Designing a minibinder against Dickeya YcfL

The target was YcfL, an outer membrane lipoprotein from Dickeya.

Target sequence: MRLFALSLIGLMLAGCSKTASLAINPAQTRVLDASVVAAGITVSEPAWRSTPTGQQVSARIHNASAHPVTVSCRFYWYDQQGLEVMPVSPVQTVVVPAYAEVDVTASRVAPSARQVRLYLFL

Starting minibinder sequence: MKLTKEKAEEIVEEELKKIDPSLSVESAEMNEEYKNIIFRFSKDDYSIIRKNGIKLLKNILKRLKEVDPDFNYGIFFFSGNRPLFPPFLLKQ

Co-folded model of the target and the binder:
Amino acid sequence: MRLFALSLIGLMLAGCSKTASLAINPAQTRVLDASVVAAGITVSEPAWRSTPTGQQVSARIHNASAHPVTVSCRFYWYDQQGLEVMPVSPVQTVVVPAYAEVDVTASRVAPSARQVRLYLFL
Amino acid sequence: MKLTKEKAEEIVEEELKKIDPSLSVESAEMNEEYKNIIFRFSKDDYSIIRKNGIKLLKNILKRLKEVDPDFNYGIFFFSGNRPLFPPFLLKQ
Repeated sequence: MRLFALSLIGLMLAGCSKTASLAINPAQTRVLDASVVAAGITVSEPAWRSTPTGQQVSARIHNASAHPVTVSCRFYWYDQQGLEVMPVSPVQTVVVPAYAEVDVTASRVAPSARQVRLYLFL
Repeated sequence: MKLTKEKAEEIVEEELKKIDPSLSVESAEMNEEYKNIIFRFSKDDYSIIRKNGIKLLKNILKRLKEVDPDFNYGIFFFSGNRPLFPPFLLKQ
């Protein structure tokens, strides 16, 4: 009786578990191509802020090199389940002066967008 | 053993080919500073990879963790410039 009951309780407690499942990695908000890093470019973690027209995300691009670098970036949006939210934000292209910083922003594309990823490329 | 870009690409390619032998990895990039690894596929393969996506991603992450249990890279999959999935962790 006790062994049978313990087995049933164990099965019920494991009823929501799979041997493996996926969970969103909230720490991975920035994706930089190797060429961007080699050019001396870094970027801050995207930060959310409220504006009168809705939620925005901003990030600061820093150029540690002695040369201006033209950087392209794009914000990708995801809902709470990790599914991509459309439409995609347009590509932004900025010139980051030597040893300087430039901010990039994007408005939340839809109310369901709860997560963002910033992709930098040349 | 520390995961290399080449070993990771091999694993991803093998899992892709289980879905369709014509699929391949076009490029892989590993960025130690941001702890990113980026796998890029043909822009034409978005639908087939996305359709099989959760099972494919689970199998890939499992195999990568088997090679390097300390693996902590964020993994990004792109079809062309379109992301297929957000970065996931394998959860017990």

All structures here were computed, and whether each change helped or hurt binding was predicted without experimental confirmation.

The starting binder served as the first template, meaning the best design so far, on which each new one was built. We begin with Glu33Arg, which left the modelled interface about the same. This loop edit reversed a charge, but the binder could not be reliably placed on the target either before or after, and the template stayed.

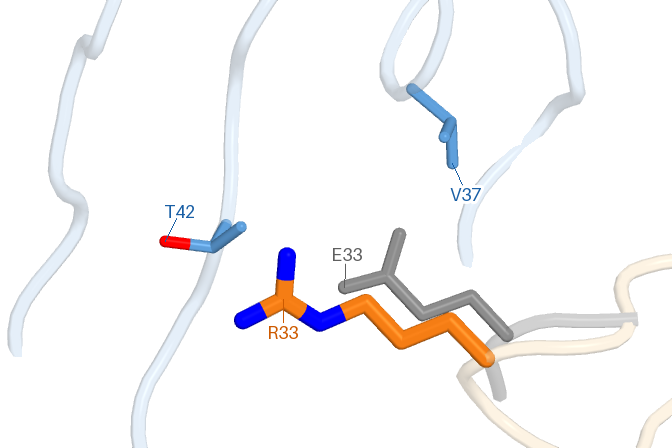
Glu33Arg is shown near target Val37 and Thr42, with the old side chain gray, the new one orange and target residues blue. The close-ups each come from a single predicted structure, whose polar contacts are dashed; the text counts only contacts that most of the models share.

Pro86Met came next, and again the modelled interface was essentially unchanged. Trading a rigid loop proline for a flexible side chain still gave no dependable binding geometry, so the edit was dropped.

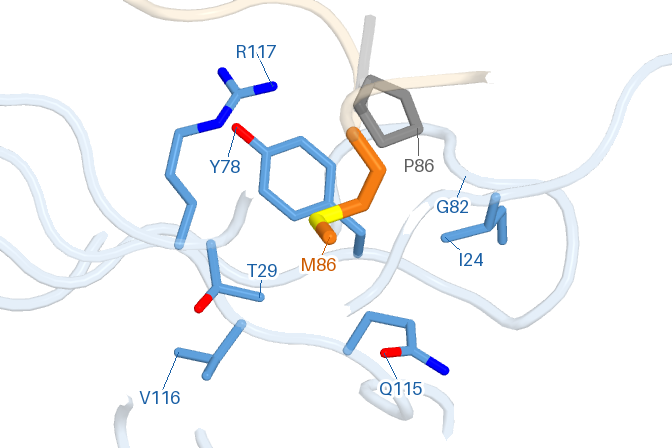
Pro86Met is shown with target Ile24, Tyr78, Gly82 and Arg117.

With Pro83Met, Phe85Leu and Pro87Gly together, the modelled interface improved greatly. The binder now had a defined place on the target. Its Met83 lay against target Val31, Tyr76 and Arg117 and formed a backbone hydrogen bond to that tyrosine, while its Leu85 and Gly87 made only light contact. Removing two prolines may have freed the loop to fit, and methionine can mold itself to a greasy surface, though no edit could be credited alone. This became the template.

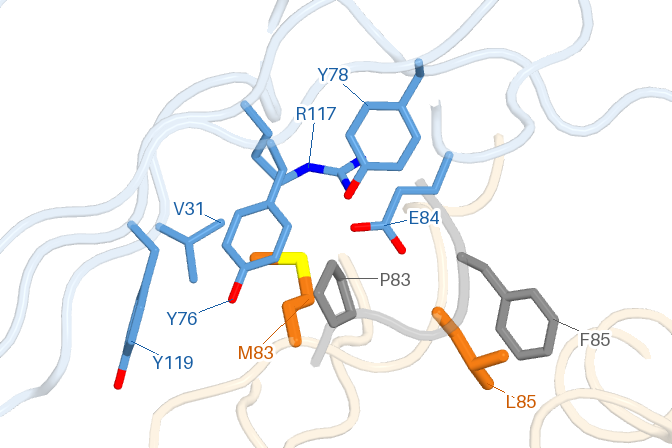
Pro83Met and Phe85Leu are shown with target Val31, Tyr76, Tyr78 and Arg117.

The following design carried Glu29Ile, Lys58Arg and Leu89Asn, and the modelled interface deteriorated sharply. Its placement became uncertain. In the template, binder Leu89 rested on target Ala23 and Asn25, and binder Glu29 hydrogen-bonded to the backbone of target Ala34, despite the like charge of target Asp33 nearby. Losing either interaction could have mattered; binder Lys58 had only grazed the target.

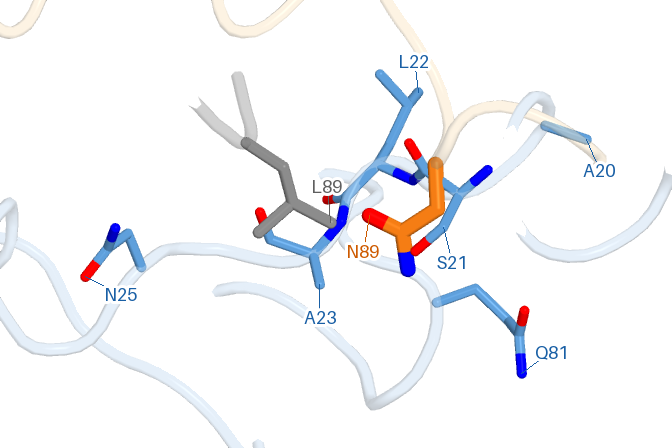
Leu89Asn is overlaid on the template's pose beside target Ala23 and Asn25.

Asn36Trp, Arg40Leu and Phe76Tyr made the modelled interface deteriorate severely, with no reliable arrangement remaining. Binder Arg40 had formed a salt bridge with target Asp33 and a hydrogen bond with target Tyr119, both impossible for a leucine side chain. Binder Asn36 and Phe76 had both contacted target Val31, where extra bulk or a hydroxyl may have fitted poorly.

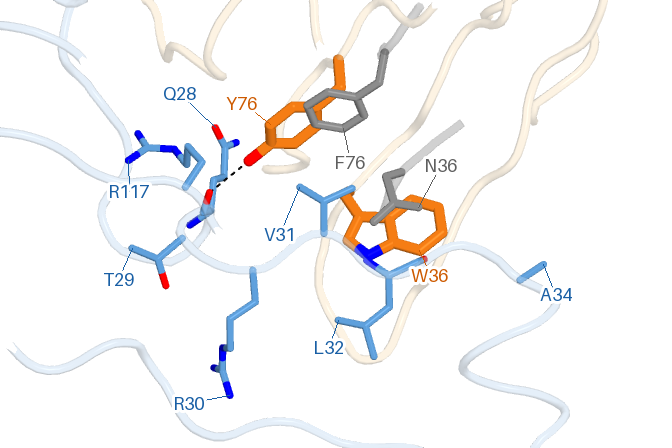
Phe76Tyr and Asn36Trp are shown with target Arg30, Val31 and Arg117.

After Tyr34Val, Lys58Phe and Gln92Trp, the modelled interface held roughly level. Binder Tyr34 had nestled against target Arg30, Leu32 and Val37 and hydrogen-bonded to the backbone of Val43; valine kept only faint contact. Meanwhile, binder Phe58 settled on target Leu22, and binder Trp92 brushed target Thr19. Gains may have offset losses, and the template was retained.

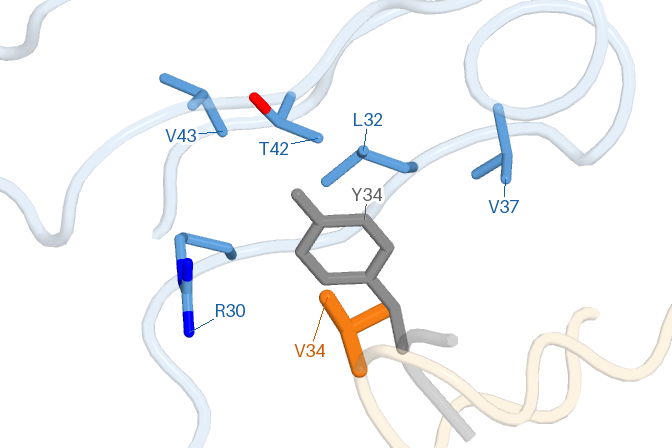
Tyr34Val is shown with target Arg30, Leu32, Val37 and Val43.

The next edits were Arg50Tyr, Phe76Asn and Phe78Trp, and the modelled interface deteriorated heavily. The binder no longer docked convincingly. Its two strand phenylalanines had covered target Val31, Arg117 and Tyr119, whereas its Arg50 had no stable partner. A small polar residue and a larger ring plausibly both spoiled the fit to that patch.

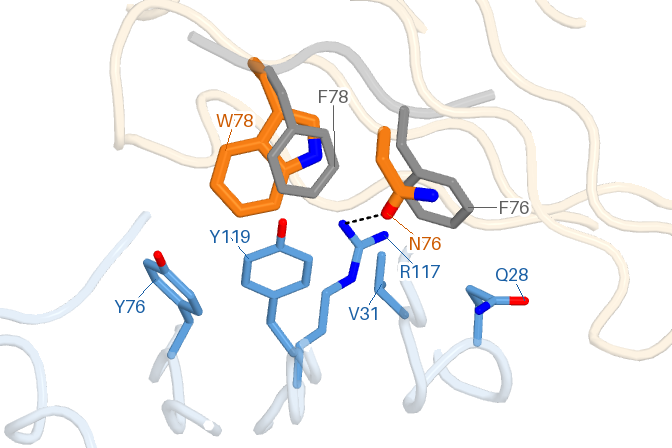
Phe76Asn and Phe78Trp are shown with target Val31, Arg117 and Tyr119.

Arg40Lys, Leu85Phe and Phe88Tyr improved the modelled interface substantially. Binder Lys40 preserved arginine's links to target Asp33 and Tyr119, and the restored Phe85 only skimmed target Tyr78. Binder Tyr88 spread across target Leu22, Ala23 and Ile24, where phenylalanine had engaged just the leucine. Elsewhere, binder Lys35 and Tyr46 gained hydrogen bonds to target Gln28 and Glu84, respectively. The broader contact may have helped, but the edits were not separated. All three entered the new template.

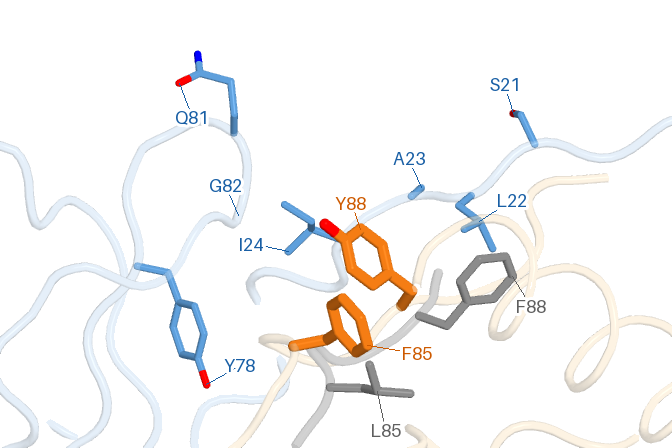
Phe88Tyr and Leu85Phe are shown with target Leu22, Ala23, Ile24 and Tyr78.

When Lys40Leu, Leu84Glu and Tyr88Glu were introduced, the modelled interface deteriorated markedly. The binder shifted, and its positions 40 and 84 lost their hold on the target, including the salt bridge to Asp33. Binder Glu88 merely grazed target Ala23 and Asn25, probably a poor substitute for a ring lying along a nonpolar stretch.

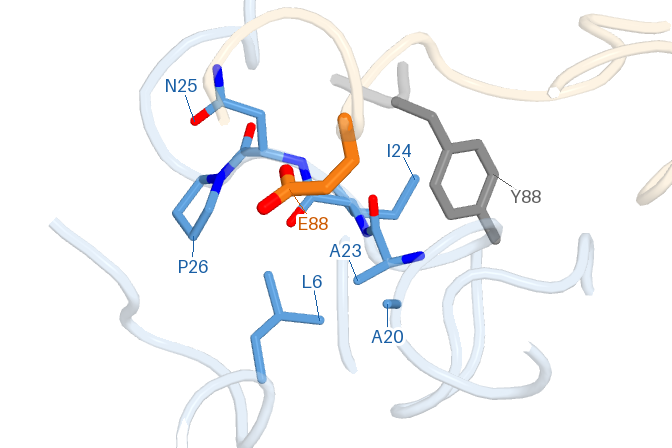
Tyr88Glu is shown near target Ala23, Ile24 and Asn25, with the template overlaid on the new pose.

Tyr34Asp, Lys40Gln and Phe85Leu brought a large deterioration in the modelled interface. No trustworthy placement survived. Glutamine lacked the charge to pair with target Asp33, and aspartate put a charge where the binder's tyrosine had met target Leu32 and Val37. Since leucine at binder position 85 had worked in an earlier template, the other two edits were likelier causes.

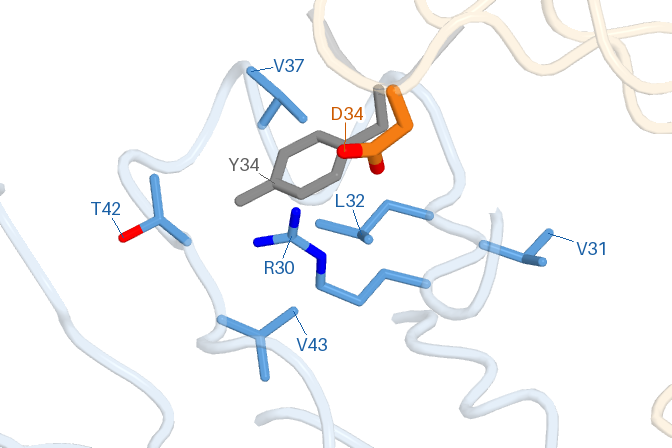
Tyr34Asp is overlaid on the template's pose beside target Arg30, Leu32, Val37 and Val43.

Pro86Ile was tried alone, and the modelled interface deteriorated dramatically. The binder's proline had fitted among target Ile24, Tyr78, Gly82 and Arg117, with a backbone hydrogen bond to the arginine. Isoleucine gave all that up for a glancing contact with target Leu22. Greasiness apparently was not enough: the site seemed to need proline's compact ring or its constrained backbone. The earlier methionine edit could not have revealed this, as that template had no defined fit to lose.

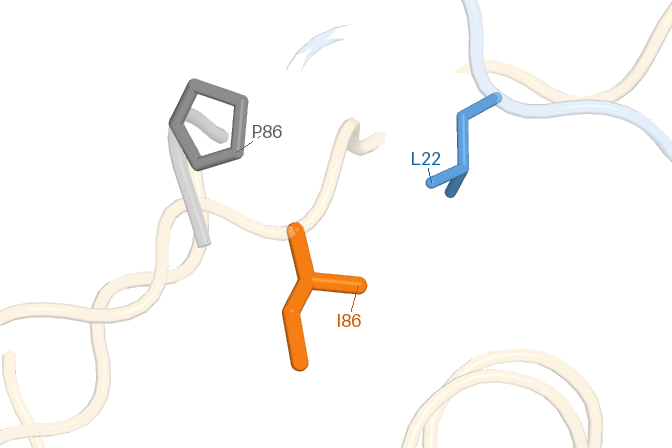
Pro86Ile is shown near target Leu22, with the template overlaid on the new pose.

With Glu33Ser, the modelled interface deteriorated. The binder's glutamate had leaned on target Val37, which the shorter serine hardly reached, and binder Lys58 lost its hydrogen bond to the backbone of target Ala20. Side-chain length may therefore have counted here.

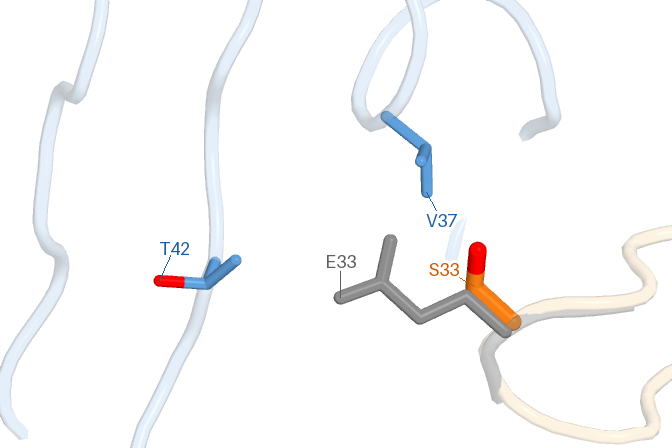
Glu33Ser is shown with target Val37 and Thr42.

A design combining Phe78Leu, Phe85Val and Gly87Tyr saw the modelled interface deteriorate considerably. Binder Leu78 still met target Tyr76 and Tyr119, but the binder moved, and its Val85 and Tyr87 found no lasting contact. Its Gly87 had formed a backbone hydrogen bond with target Asn25, perhaps through a conformation that a bulky residue could not adopt.

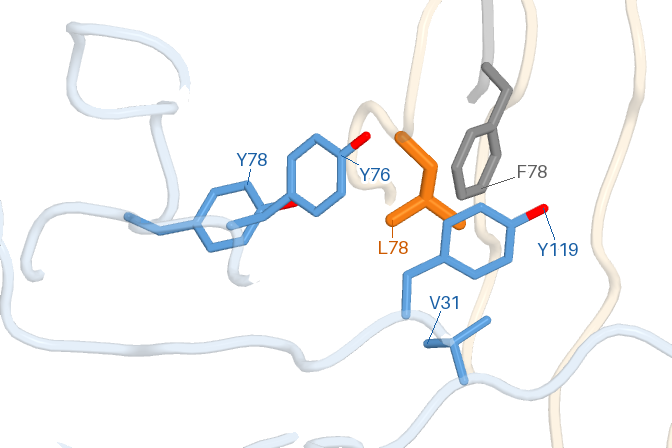
Phe78Leu is shown with target Tyr76 and Tyr119, with the template overlaid on the new pose.

For Arg50Leu, Phe78Tyr and Leu90Ile, the modelled interface deteriorated steeply. The binder slid, its Tyr78 keeping target Tyr119 but losing target Tyr76. Binder Ile90 only skimmed target Leu22 through Asn25, whereas leucine had rested on target Ala20, and position 50 lost a faint contact. These were modest chemical changes at 78 and 90, hinting that exact shape mattered.

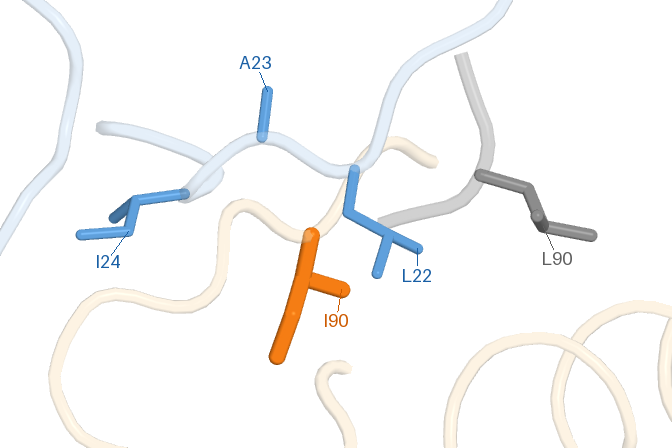
Leu90Ile is shown with target Leu22, Ala23 and Ile24, with the template overlaid on the new pose.

Then came Lys35Gly, Asn81Gln and Leu84Gln, under which the modelled interface deteriorated. Binder positions 35 and 81 kept their backbone hydrogen bonds, Gln81 now hydrogen-bonded to target Arg74, and position 84 remained peripheral. Binder Asn36 did lose its bond to the backbone of target Leu32, possibly because the neighboring glycine loosened the strand, but the contacts offered no clear explanation.

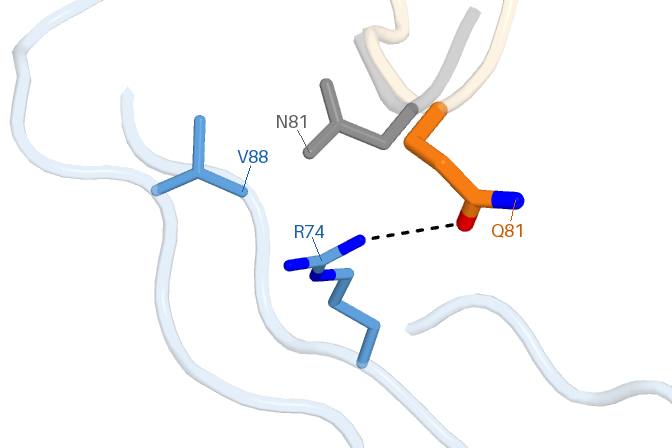
Asn81Gln is shown with target Arg74 and Val88.

Ser24Lys, on its own, improved the modelled interface. Neither side chain at this binder loop position made steady contact with the target. Binder Phe85 gained a backbone hydrogen bond to target Tyr78, while binder Lys58 and Gly87 lost theirs to the target backbone. The contacts did not account for the gain, which was presumably indirect. This design became the template.

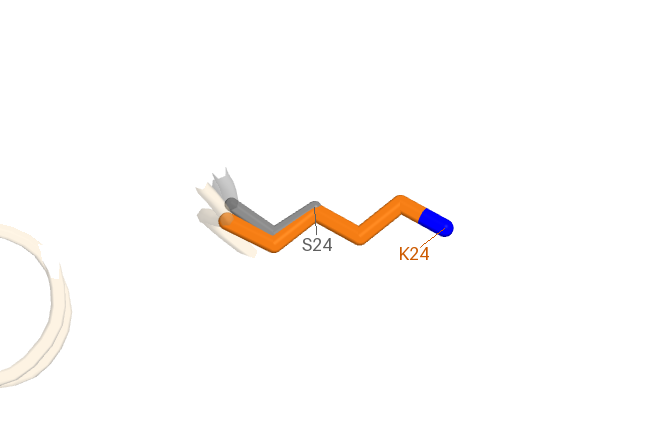
Ser24Lys is shown, with no target residue near enough to be drawn.

Following Glu33Ile, Lys51Glu and Met83Pro, the modelled interface deteriorated strongly. Binder Met83 had spanned target Val31, Tyr76 and Arg117, with its backbone hydrogen bond now going to target Tyr78. Proline, which has no backbone NH and little reach, retained only the contact with Tyr76. That was a plausible cause, although binder position 33 also lost its light contacts; position 51 had none either way.

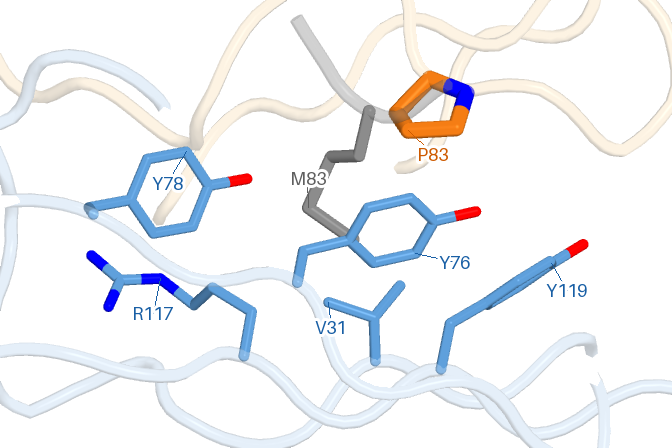
Met83Pro is shown with target Val31, Tyr76, Tyr78 and Arg117.

Ile38Asn, Pro86Asn and Gly87Asn caused the modelled interface to deteriorate greatly. Binder Asn38 exchanged nonpolar contact with target Val31 for hydrogen bonds to target Leu32 and Asp33. Binder Asn86 bonded to target Tyr78 but abandoned the rest of the proline's site, and position 87 stayed marginal. The new hydrogen bonds apparently could not repay the lost packing.

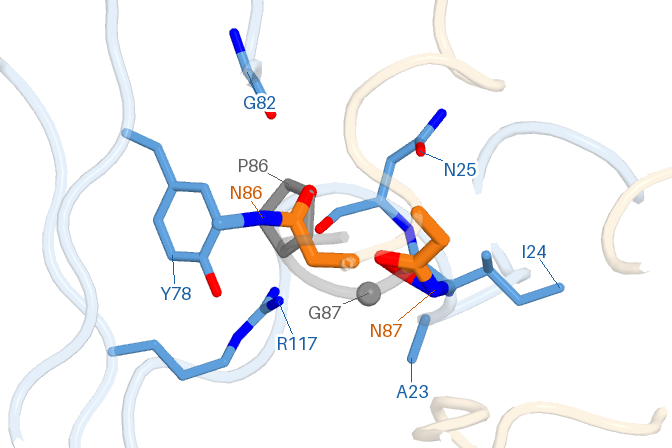
Pro86Asn and Gly87Asn are shown with target Ile24, Asn25, Tyr78 and Arg117.

The best design overall was the template carrying Ser24Lys, Arg40Lys, Pro83Met, Pro87Gly and Phe88Tyr, with position 85 back at its original phenylalanine. Its modelled interface was confidently defined and greatly improved over the start.

Final sequence: MKLTKEKAEEIVEEELKKIDPSLKVESAEMNEEYKNIIFKFSKDDYSIIRKNGIKLLKNILKRLKEVDPDFNYGIFFFSGNRMLFPGYLLKQ

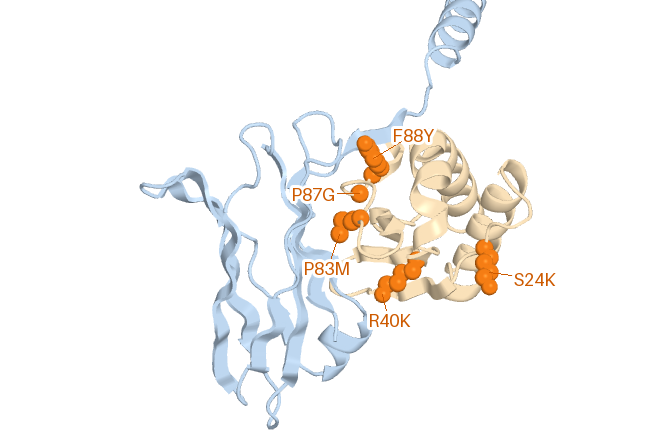
The final complex is shown with the target pale blue, the binder pale orange and side chains differing from the start as orange spheres.

So what did this target want? The predictions favored a closely fitted binder loop, with a long, flexible, nonpolar Met83 across target Val31, Tyr76 and Arg117, a compact Pro86 beside target Ile24 and Tyr78, and glycine at 87. Next came an aromatic Tyr88 along target Leu22 to Ile24, with binder Leu89 and Lys91 pairing backbone to backbone with that strand. They also favored nonpolar binder residues Ile38, Phe76 and Phe78 over target Val31, Tyr76 and Tyr119, and a positive charge at binder position 40 facing target Asp33. At the edges, binder Tyr34 covered target Leu32 and Val37, Glu33 did better than serine, and Lys24 helped for unclear reasons.

The predictions argued against replacing binder Pro86, restoring proline at 83, removing the charge at 40, or putting small polar or acidic side chains on the nonpolar patches. Of those warnings, only the one about Pro86 rested on an isolated edit; the others were inferred from edits made together.